Antibody variants against a helical patch on a nucleotidyltransferase

A protein surface that mixes greasy and charged side chains poses an awkward problem: a binder has to cover the hydrocarbon without stranding nearby charges away from water. This site on a nucleotidyltransferase is such a surface, a mostly helical patch where leucines and a phenylalanine lie among acidic residues, next to a short loop.

Target sequence: MRASEILAANRQRVLGIVEAHGARNVRVFGSVLRGADKEGSDVDLLVDMPAGTSLFDIAGLQLELQDALGIKVDLCTEGELHLLLKDEILAEARPL

Starting antibody Fv: VH: QVQLQQSGPRLVRPSQTLSLTCAISGDSISNIYAAWSWIRQSPSRGLEWLGRTYYFNGFYDDYAVSVKSRITVNPDTSRNQFTLQLNSVTPEDTALYYCARVPVRTASGNRGFDYWGQGTLVTVSS VL: QSALTQPASVSGSPGQSITISCTGTSSDIGGFNYVSWYQQHPDKAPKVLLYEVSKRASGVSSRFSGSKSGNTASLTISGLQAEDQADYHCSSYTPTSIYVFGGGTKLTVL

Backbone model:
Amino acid sequence: MRASEILAANRQRVLGIVEAHGARNVRVFGSVLRGADKEGSDVDLLVDMPAGTSLFDIAGLQLELQDALGIKVDLCTEGELHLLLKDEILAEARPL
Amino acid sequence: QVQLQQSGPRLVRPSQTLSLTCAISGDSISNIYAAWSWIRQSPSRGLEWLGRTYYFNGFYDDYAVSVKSRITVNPDTSRNQFTLQLNSVTPEDTALYYCARVPVRTASGNRGFDYWGQGTLVTVSS
Amino acid sequence: QSALTQPASVSGSPGQSITISCTGTSSDIGGFNYVSWYQQHPDKAPKVLLYEVSKRASGVSSRFSGSKSGNTASLTISGLQAEDQADYHCSSYTPTSIYVFGGGTKLTVL
Repeated sequence: MRASEILAANRQRVLGIVEAHGARNVRVFGSVLRGADKEGSDVDLLVDMPAGTSLFDIAGLQLELQDALGIKVDLCTEGELHLLLKDEILAEARPL
Repeated sequence: QVQLQQSGPRLVRPSQTLSLTCAISGDSISNIYAAWSWIRQSPSRGLEWLGRTYYFNGFYDDYAVSVKSRITVNPDTSRNQFTLQLNSVTPEDTALYYCARVPVRTASGNRGFDYWGQGTLVTVSS
Repeated sequence: QSALTQPASVSGSPGQSITISCTGTSSDIGGFNYVSWYQQHPDKAPKVLLYEVSKRASGVSSRFSGSKSGNTASLTISGLQAEDQADYHCSSYTPTSIYVFGGGTKLTVL
């Protein structure tokens, strides 16, 4: 199955996992958003985490999402976005 | 089965560094689903989490605010162990020290310490 | 001073049910489900009983159950037995504060 199909089939599960970790405002960007995803593509997600959230918990959320979807998830927060790409990703990203 | 075996000196003089080691068997210090903590216990303070190390594309650490200026937790992959160093100790650091594992892999909410070392009573006095 | 409030002691007779409370704030117990409970017998390391509020660790009797309401988590021990006499600790985890523990509760079985 394509990454976009897996994500769509699991939307509520993803939202529940994100909320359980104290994250909000989950958004999609990258190839899945543009409809350019292929079988084996990563899912690129952007979330808002409470200020001061440790990398341990960001990594834990990423790992749990990967386990739930059975595909690679690349999870980002706004503070982790590279300066040169930040404006483009924020403008592109759309709510899950 | 996972086992945590502690070692290190039991008497430390004030102003010196407390140093303890936790050896891991049945799991890896590099297990991306786990984290490895030091916790101490005293009659006046009860259980107190001190800090952790974990692997996620390299090792990272987090420390309790109360000890952040004095603590280091060091992983050692070659020996499959991790250490506690607590600098500039005072008698208030006298406590029973434990190492412990938390599994991150279980669904969303497992932040419990499922395996503990045997404990090391460290006395800080002259 | 612990960040979570537990009663200092509780007691019960064999066969009874008892409940131990653990009270925090809306920022920890009220806002997250990362509550764990530990049993500690004298001279032993703590042993996890429950995690994620109500999930039992492997090998833990169904006599141990957990819940929360608002900012208070509860551990209930039904069918109290002599070997349940121990100290009980709650903990809360949050992504920003990491771990805090309750002050502990001494359970005496009469």

Every structure and binding outcome here came from a computational prediction, and none was measured in an experiment. Residues are numbered sequentially along each chain, with no antibody numbering scheme. Both the target and the heavy chain have a Phe56, so watch the chain labels.

1. Heavy Phe56Leu, in CDR-H2, scored below the starting design. The phenylalanine had rested against target Ala59 and Leu63 on the helix, whereas the leucine variant could not be placed reliably on the target. Leucine is still hydrophobic, but it is smaller and lacks a flat ring, so it may have covered this stretch less well.

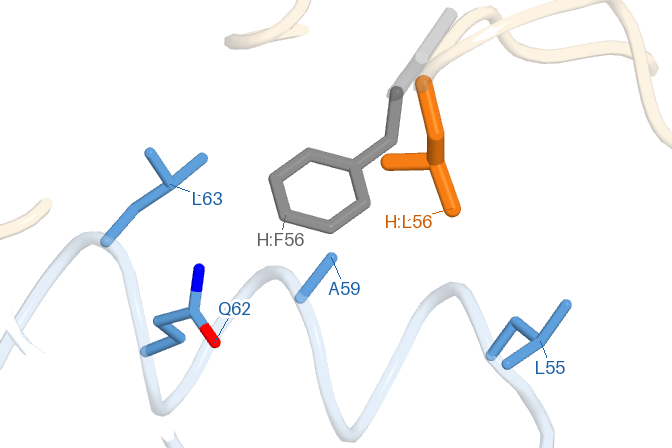
Heavy Phe56Leu is shown near target Leu55, Ala59, Gln62 and Leu63, with the old side chain gray, the new one orange and target residues blue. The close-ups each come from a single predicted structure, whose polar contacts are dashed; the text goes by what most predictions agree on, which may be fewer bonds.

2. Heavy Arg111Phe, in CDR-H3, was predicted to diminish binding, and the starting design stayed in place. Arginine had formed a salt bridge with target Asp57, which phenylalanine cannot do. With no trustworthy arrangement of the new complex, it was unclear whether the lost charge or the added ring was responsible.

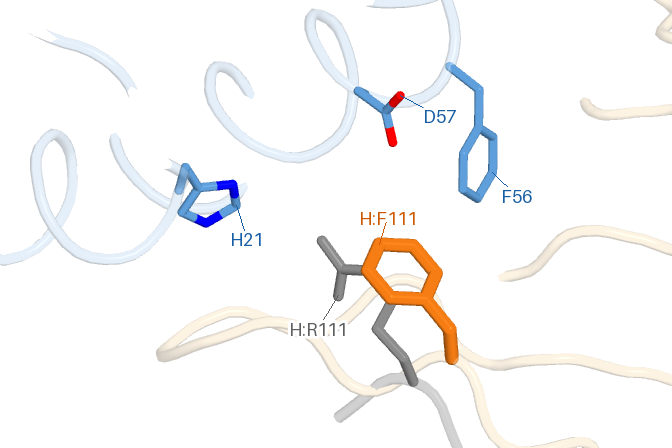
Heavy Arg111Phe is shown with target His21, Phe56 and Asp57.

3. Heavy Arg105Pro, also in CDR-H3, scored above the start and became the best design so far. Arginine had only grazed target Asp67, while proline sat against target Phe56, and heavy Ala107 gained a backbone hydrogen bond to target His21. Proline restricts the backbone and may have held the loop in a suitable shape. The gain came despite the loss of the heavy Arg111 salt bridge, light Tyr93's contact with target Phe56 and light Pro95's contact with target Thr53.

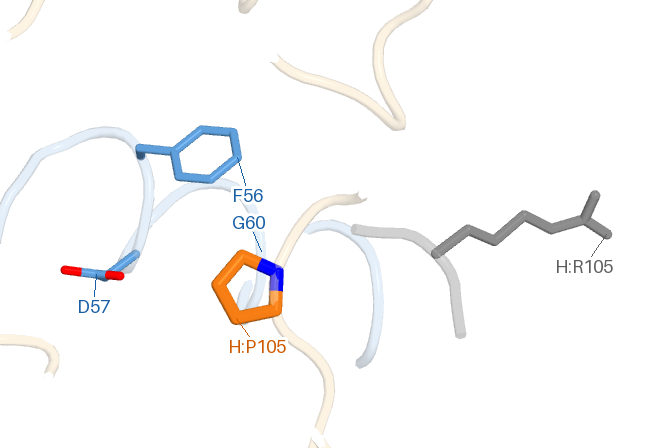
Heavy Arg105Pro is shown with target Phe56, Asp57 and Gly60, with the old binder laid onto the new pose.

4. Heavy Tyr54Phe, in CDR-H2, was predicted to boost binding and was carried forward. Tyrosine had touched target Phe56 and hydrogen-bonded to its backbone. Phenylalanine gave up that bond but lay against both target Leu55 and Phe56. A plain ring probably suited this hydrophobic pair better, since a hydroxyl must shed water to enter an interface and one hydrogen bond does not always repay the cost.

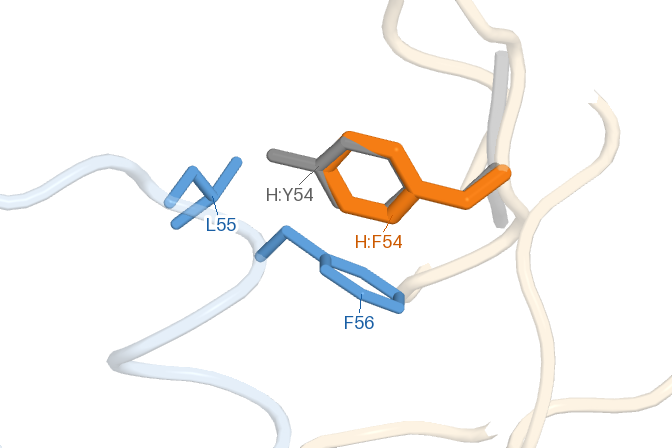
Heavy Tyr54Phe is shown beside target Leu55 and Phe56.

5. Heavy Ala107Ser, in CDR-H3, scored about level with the best design so far and was not kept. The backbone hydrogen bonds to target His21 and Glu64 persisted, and the new hydroxyl added a bond to Glu64. That bond may simply have replaced equally good ones with water.

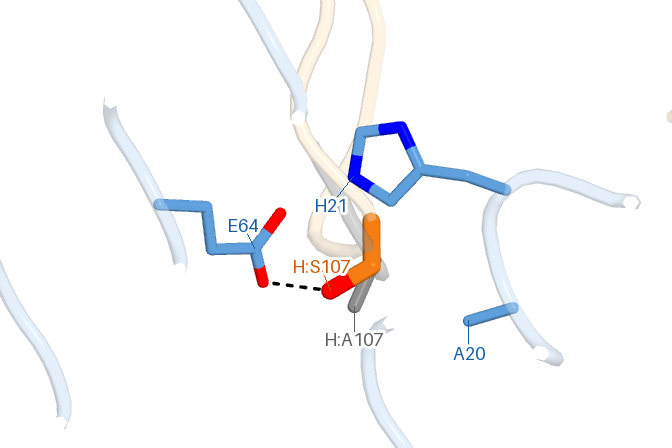
Heavy Ala107Ser is shown with target Ala20, His21 and Glu64.

6. With heavy Val104Tyr, in CDR-H3, the variant scored below the best design so far. Tyrosine kept valine's contacts with target Phe56 and Gly60 and also reached Leu63. Elsewhere, the heavy Arg111 salt bridge returned and heavy Asp62 bonded to target Ser54. However, heavy Pro105 came away from target Phe56, and heavy Ala107 lost its bond to target His21. The larger ring seems to have displaced its own loop, at a cost the extra contacts did not cover.

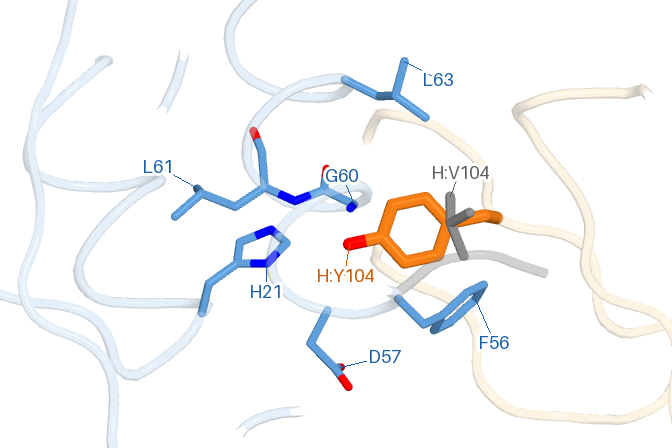
Heavy Val104Tyr is shown among target His21, Phe56, Asp57, Gly60, Leu61 and Leu63.

7. Heavy Phe56Tyr diminished predicted binding. Both rings lay against target Leu55, Ala59 and Gln62, and tyrosine added a hydrogen bond to Gln62. Meanwhile, light Pro95 gained contact with target Asp57, and heavy Val104 lost contact with target Gly60. Accommodating the hydroxyl may have shifted the fit unfavorably, and phenylalanine stayed.

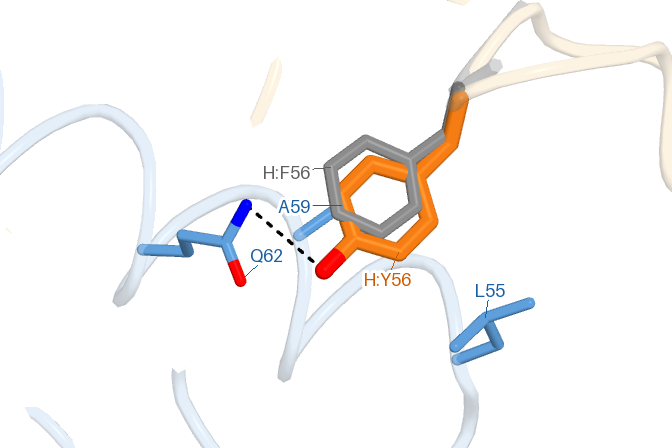
Heavy Phe56Tyr is shown with target Leu55, Ala59 and Gln62.

8. Heavy Ala34Tyr, in CDR-H1, left predicted binding essentially unchanged, so alanine was retained. Alanine had only brushed target Phe56, and tyrosine found no consistent partner on the target, although heavy Phe56 picked up target Ile58. The added bulk probably lay outside the interface.

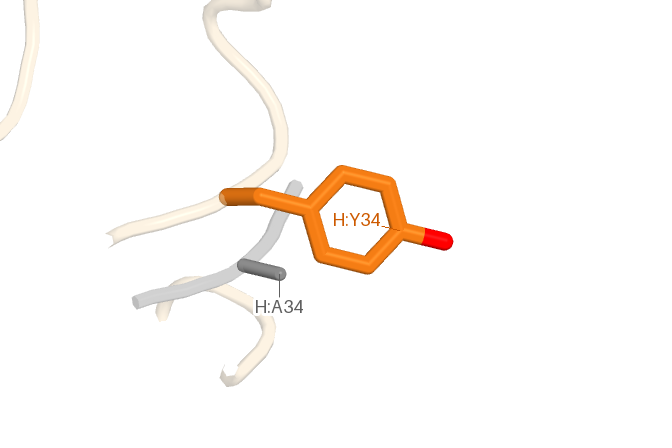
Heavy Ala34Tyr is shown with no target residue close enough to draw.

9. Heavy Pro105Arg/Ala107Ser scored below the best design so far. Arginine touched target Gly60 as well as Phe56, and serine kept the backbone bonds while adding packing and a hydrogen bond with target Glu64. The heavy Arg111 salt bridge reappeared, among other gains, but heavy Val104 lost target Phe56 and Gly60, and heavy Phe56 traded target Leu55 for Leu63. Because the serine alone had been neutral in round 5, removing the proline was the likelier cause, in agreement with round 3.

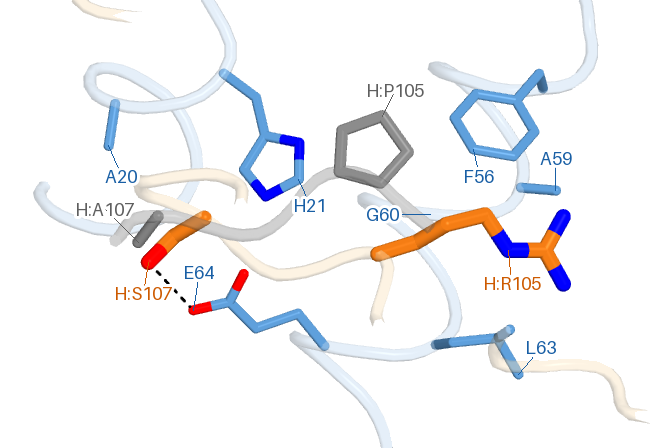
Heavy Pro105Arg/Ala107Ser is shown with target residues including His21, Phe56, Gly60 and Glu64.

10. Heavy Tyr33Phe/Phe54Leu, spanning CDR-H1 and CDR-H2, scored far below the best design so far. Heavy position 33 kept its contact with target Leu63 but lost both packing and a hydrogen bond with target Asp67. Leucine at heavy 54 still touched target Leu55 and Phe56, though with a smaller, nonaromatic surface. Either the missing polar partner or poorer hydrophobic coverage could have mattered, and this round did not separate them.

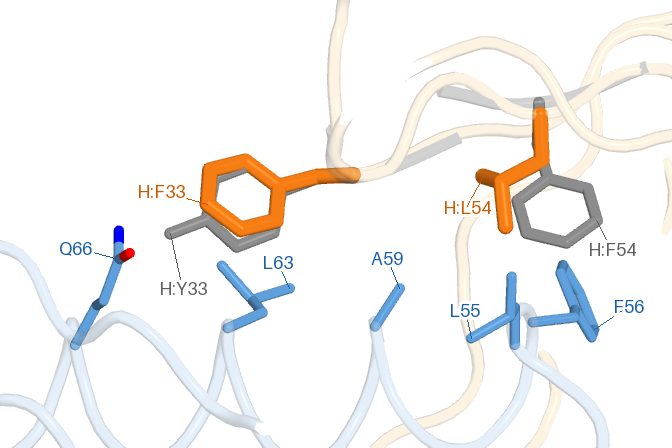
Heavy Tyr33Phe/Phe54Leu is shown with target Leu55, Phe56, Ala59, Leu63 and Gln66, with the old binder laid onto the new pose.

11. Heavy Pro105Asn was predicted to diminish binding sharply. Where proline had leaned on target Phe56, asparagine made no lasting contact. Its neighbors suffered too, as heavy Val104 left target Gly60 and heavy Ala107 lost its backbone bond to target His21. A more flexible, polar residue plausibly removed both a hydrophobic contact and a restraint on the loop.

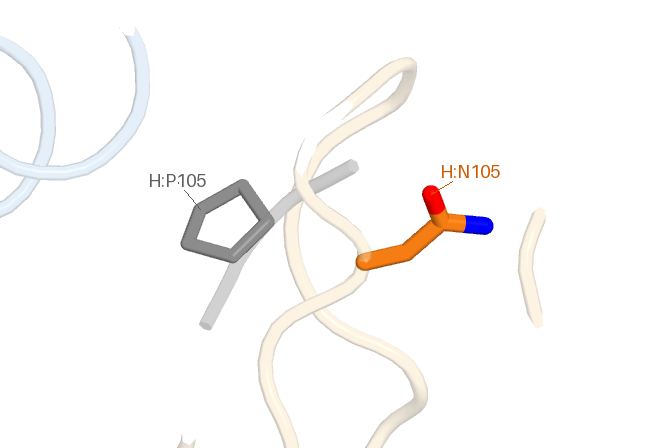
Heavy Pro105Asn is shown with the old binder laid onto the new pose and no target residue near enough to draw.

12. Heavy Tyr33Arg/light Pro95Ser scored above the best design so far, and both edits were carried forward. Arginine preserved the contact with target Leu63 and replaced tyrosine's hydrogen bond to target Asp67 with a salt bridge. In CDR-L3, serine only skimmed the target loop, as proline had, but nearby light Ser97 gained a hydrogen bond to the backbone of target Ser54. Heavy Asp62 also bonded to that serine, and heavy Phe56 reached target Ile58. Charge pairing, a more pliable light-chain loop or both could explain the gain, since neither edit was tried alone.

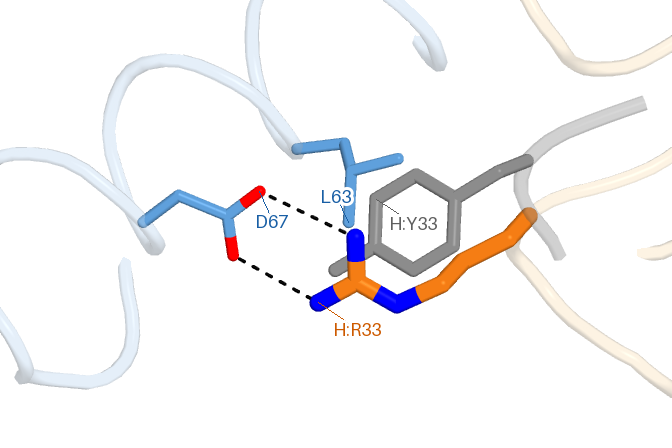
Heavy Tyr33Arg is shown with target Leu63 and Asp67.

13. Heavy Arg33Lys scored on a par with the best design so far, and arginine stayed. Lysine still lay against target Leu63 but made no salt bridge with target Asp67. This suggested that the specific bridge was dispensable, although a positive charge near the acid may still have helped.

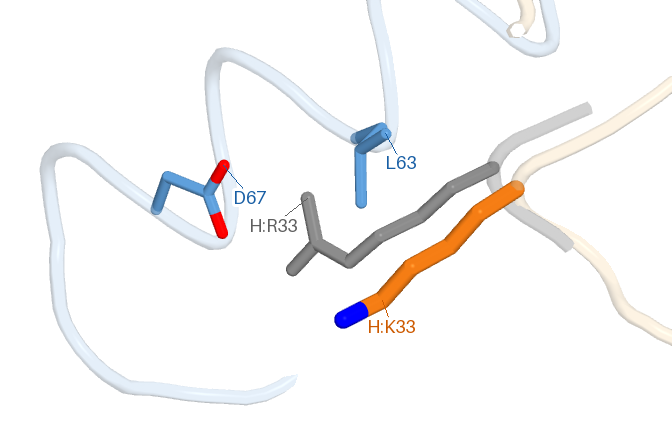
Heavy Arg33Lys is shown beside target Leu63 and Asp67.

14. Heavy Pro105Ile/light Ser97Tyr was predicted to diminish binding. Isoleucine maintained the contact with target Phe56, but heavy Thr106 replaced Val104 against target Gly60, and heavy Ala107 lost its bond to target His21. Tyrosine spread over target Gly52, Thr53, Ser54 and Asp57, exchanging serine's hydrogen bonds to Asp57 and the Ser54 backbone for one to Thr53. The cost could have come from a rearranged CDR-H3, the altered light-chain bonds or both.

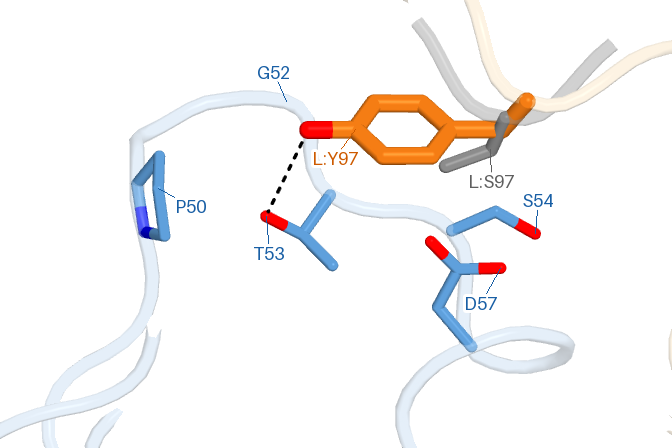
Light Ser97Tyr is shown with target Pro50, Gly52, Thr53, Ser54 and Asp57.

15. Heavy Ala35Val, in CDR-H1, scored far below the best design so far. Alanine had sat against target Phe56, and the valine variant yielded no dependable model of the complex. There may have been room for a methyl group but not a branched side chain, though no new contacts were available to confirm this.

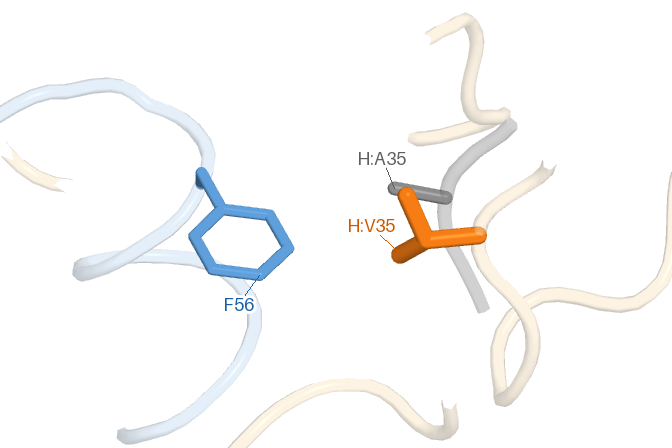
Heavy Ala35Val is shown next to target Phe56.

The best design overall came from round 12 and carried heavy Tyr33Arg/Tyr54Phe/Arg105Pro with light Pro95Ser. It scored far above the start, and its interface was predicted with moderate confidence.

Final sequence: VH: QVQLQQSGPRLVRPSQTLSLTCAISGDSISNIRAAWSWIRQSPSRGLEWLGRTFYFNGFYDDYAVSVKSRITVNPDTSRNQFTLQLNSVTPEDTALYYCARVPVPTASGNRGFDYWGQGTLVTVSS VL: QSALTQPASVSGSPGQSITISCTGTSSDIGGFNYVSWYQQHPDKAPKVLLYEVSKRASGVSSRFSGSKSGNTASLTISGLQAEDQADYHCSSYTSTSIYVFGGGTKLTVL

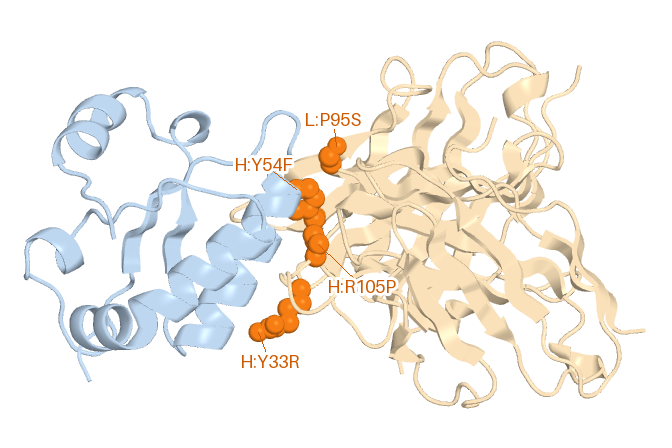
The whole final complex is shown with the target pale blue, the binder pale orange and the side chains that differ from the start as orange spheres.

The predictions favor a close hydrophobic fit around target Phe56, which in the final design touched heavy Ala35, Arg52, Phe54, Val104 and Pro105, along with light Tyr93. Among the residues tried, they favor small alanine at heavy 35, compact valine at heavy 104 and proline at heavy 105, with the heavy 107 backbone bonding to target His21 and Glu64. Plain phenyl rings were preferred at heavy 54, against target Leu55 and Phe56, and at heavy 56, further along the helix.

Around that core, the favored design placed a long, positive side chain at heavy 33, near target Leu63 and Asp67. It also used light Tyr93, light Ser97 and heavy Asp62 to supply hydrogen bonds at target Ser54 and Asp57, though their individual contributions were not isolated.

The predictions argue against extra bulk at heavy 35 or 104, ring hydroxyls at heavy 54 or 56, leucine at heavy 56, phenylalanine at heavy 111 and replacing heavy Pro105. They also caution against chasing extra hydrogen bonds or salt bridges, which repeatedly failed to help when CDR-H3 lost packing against the helix.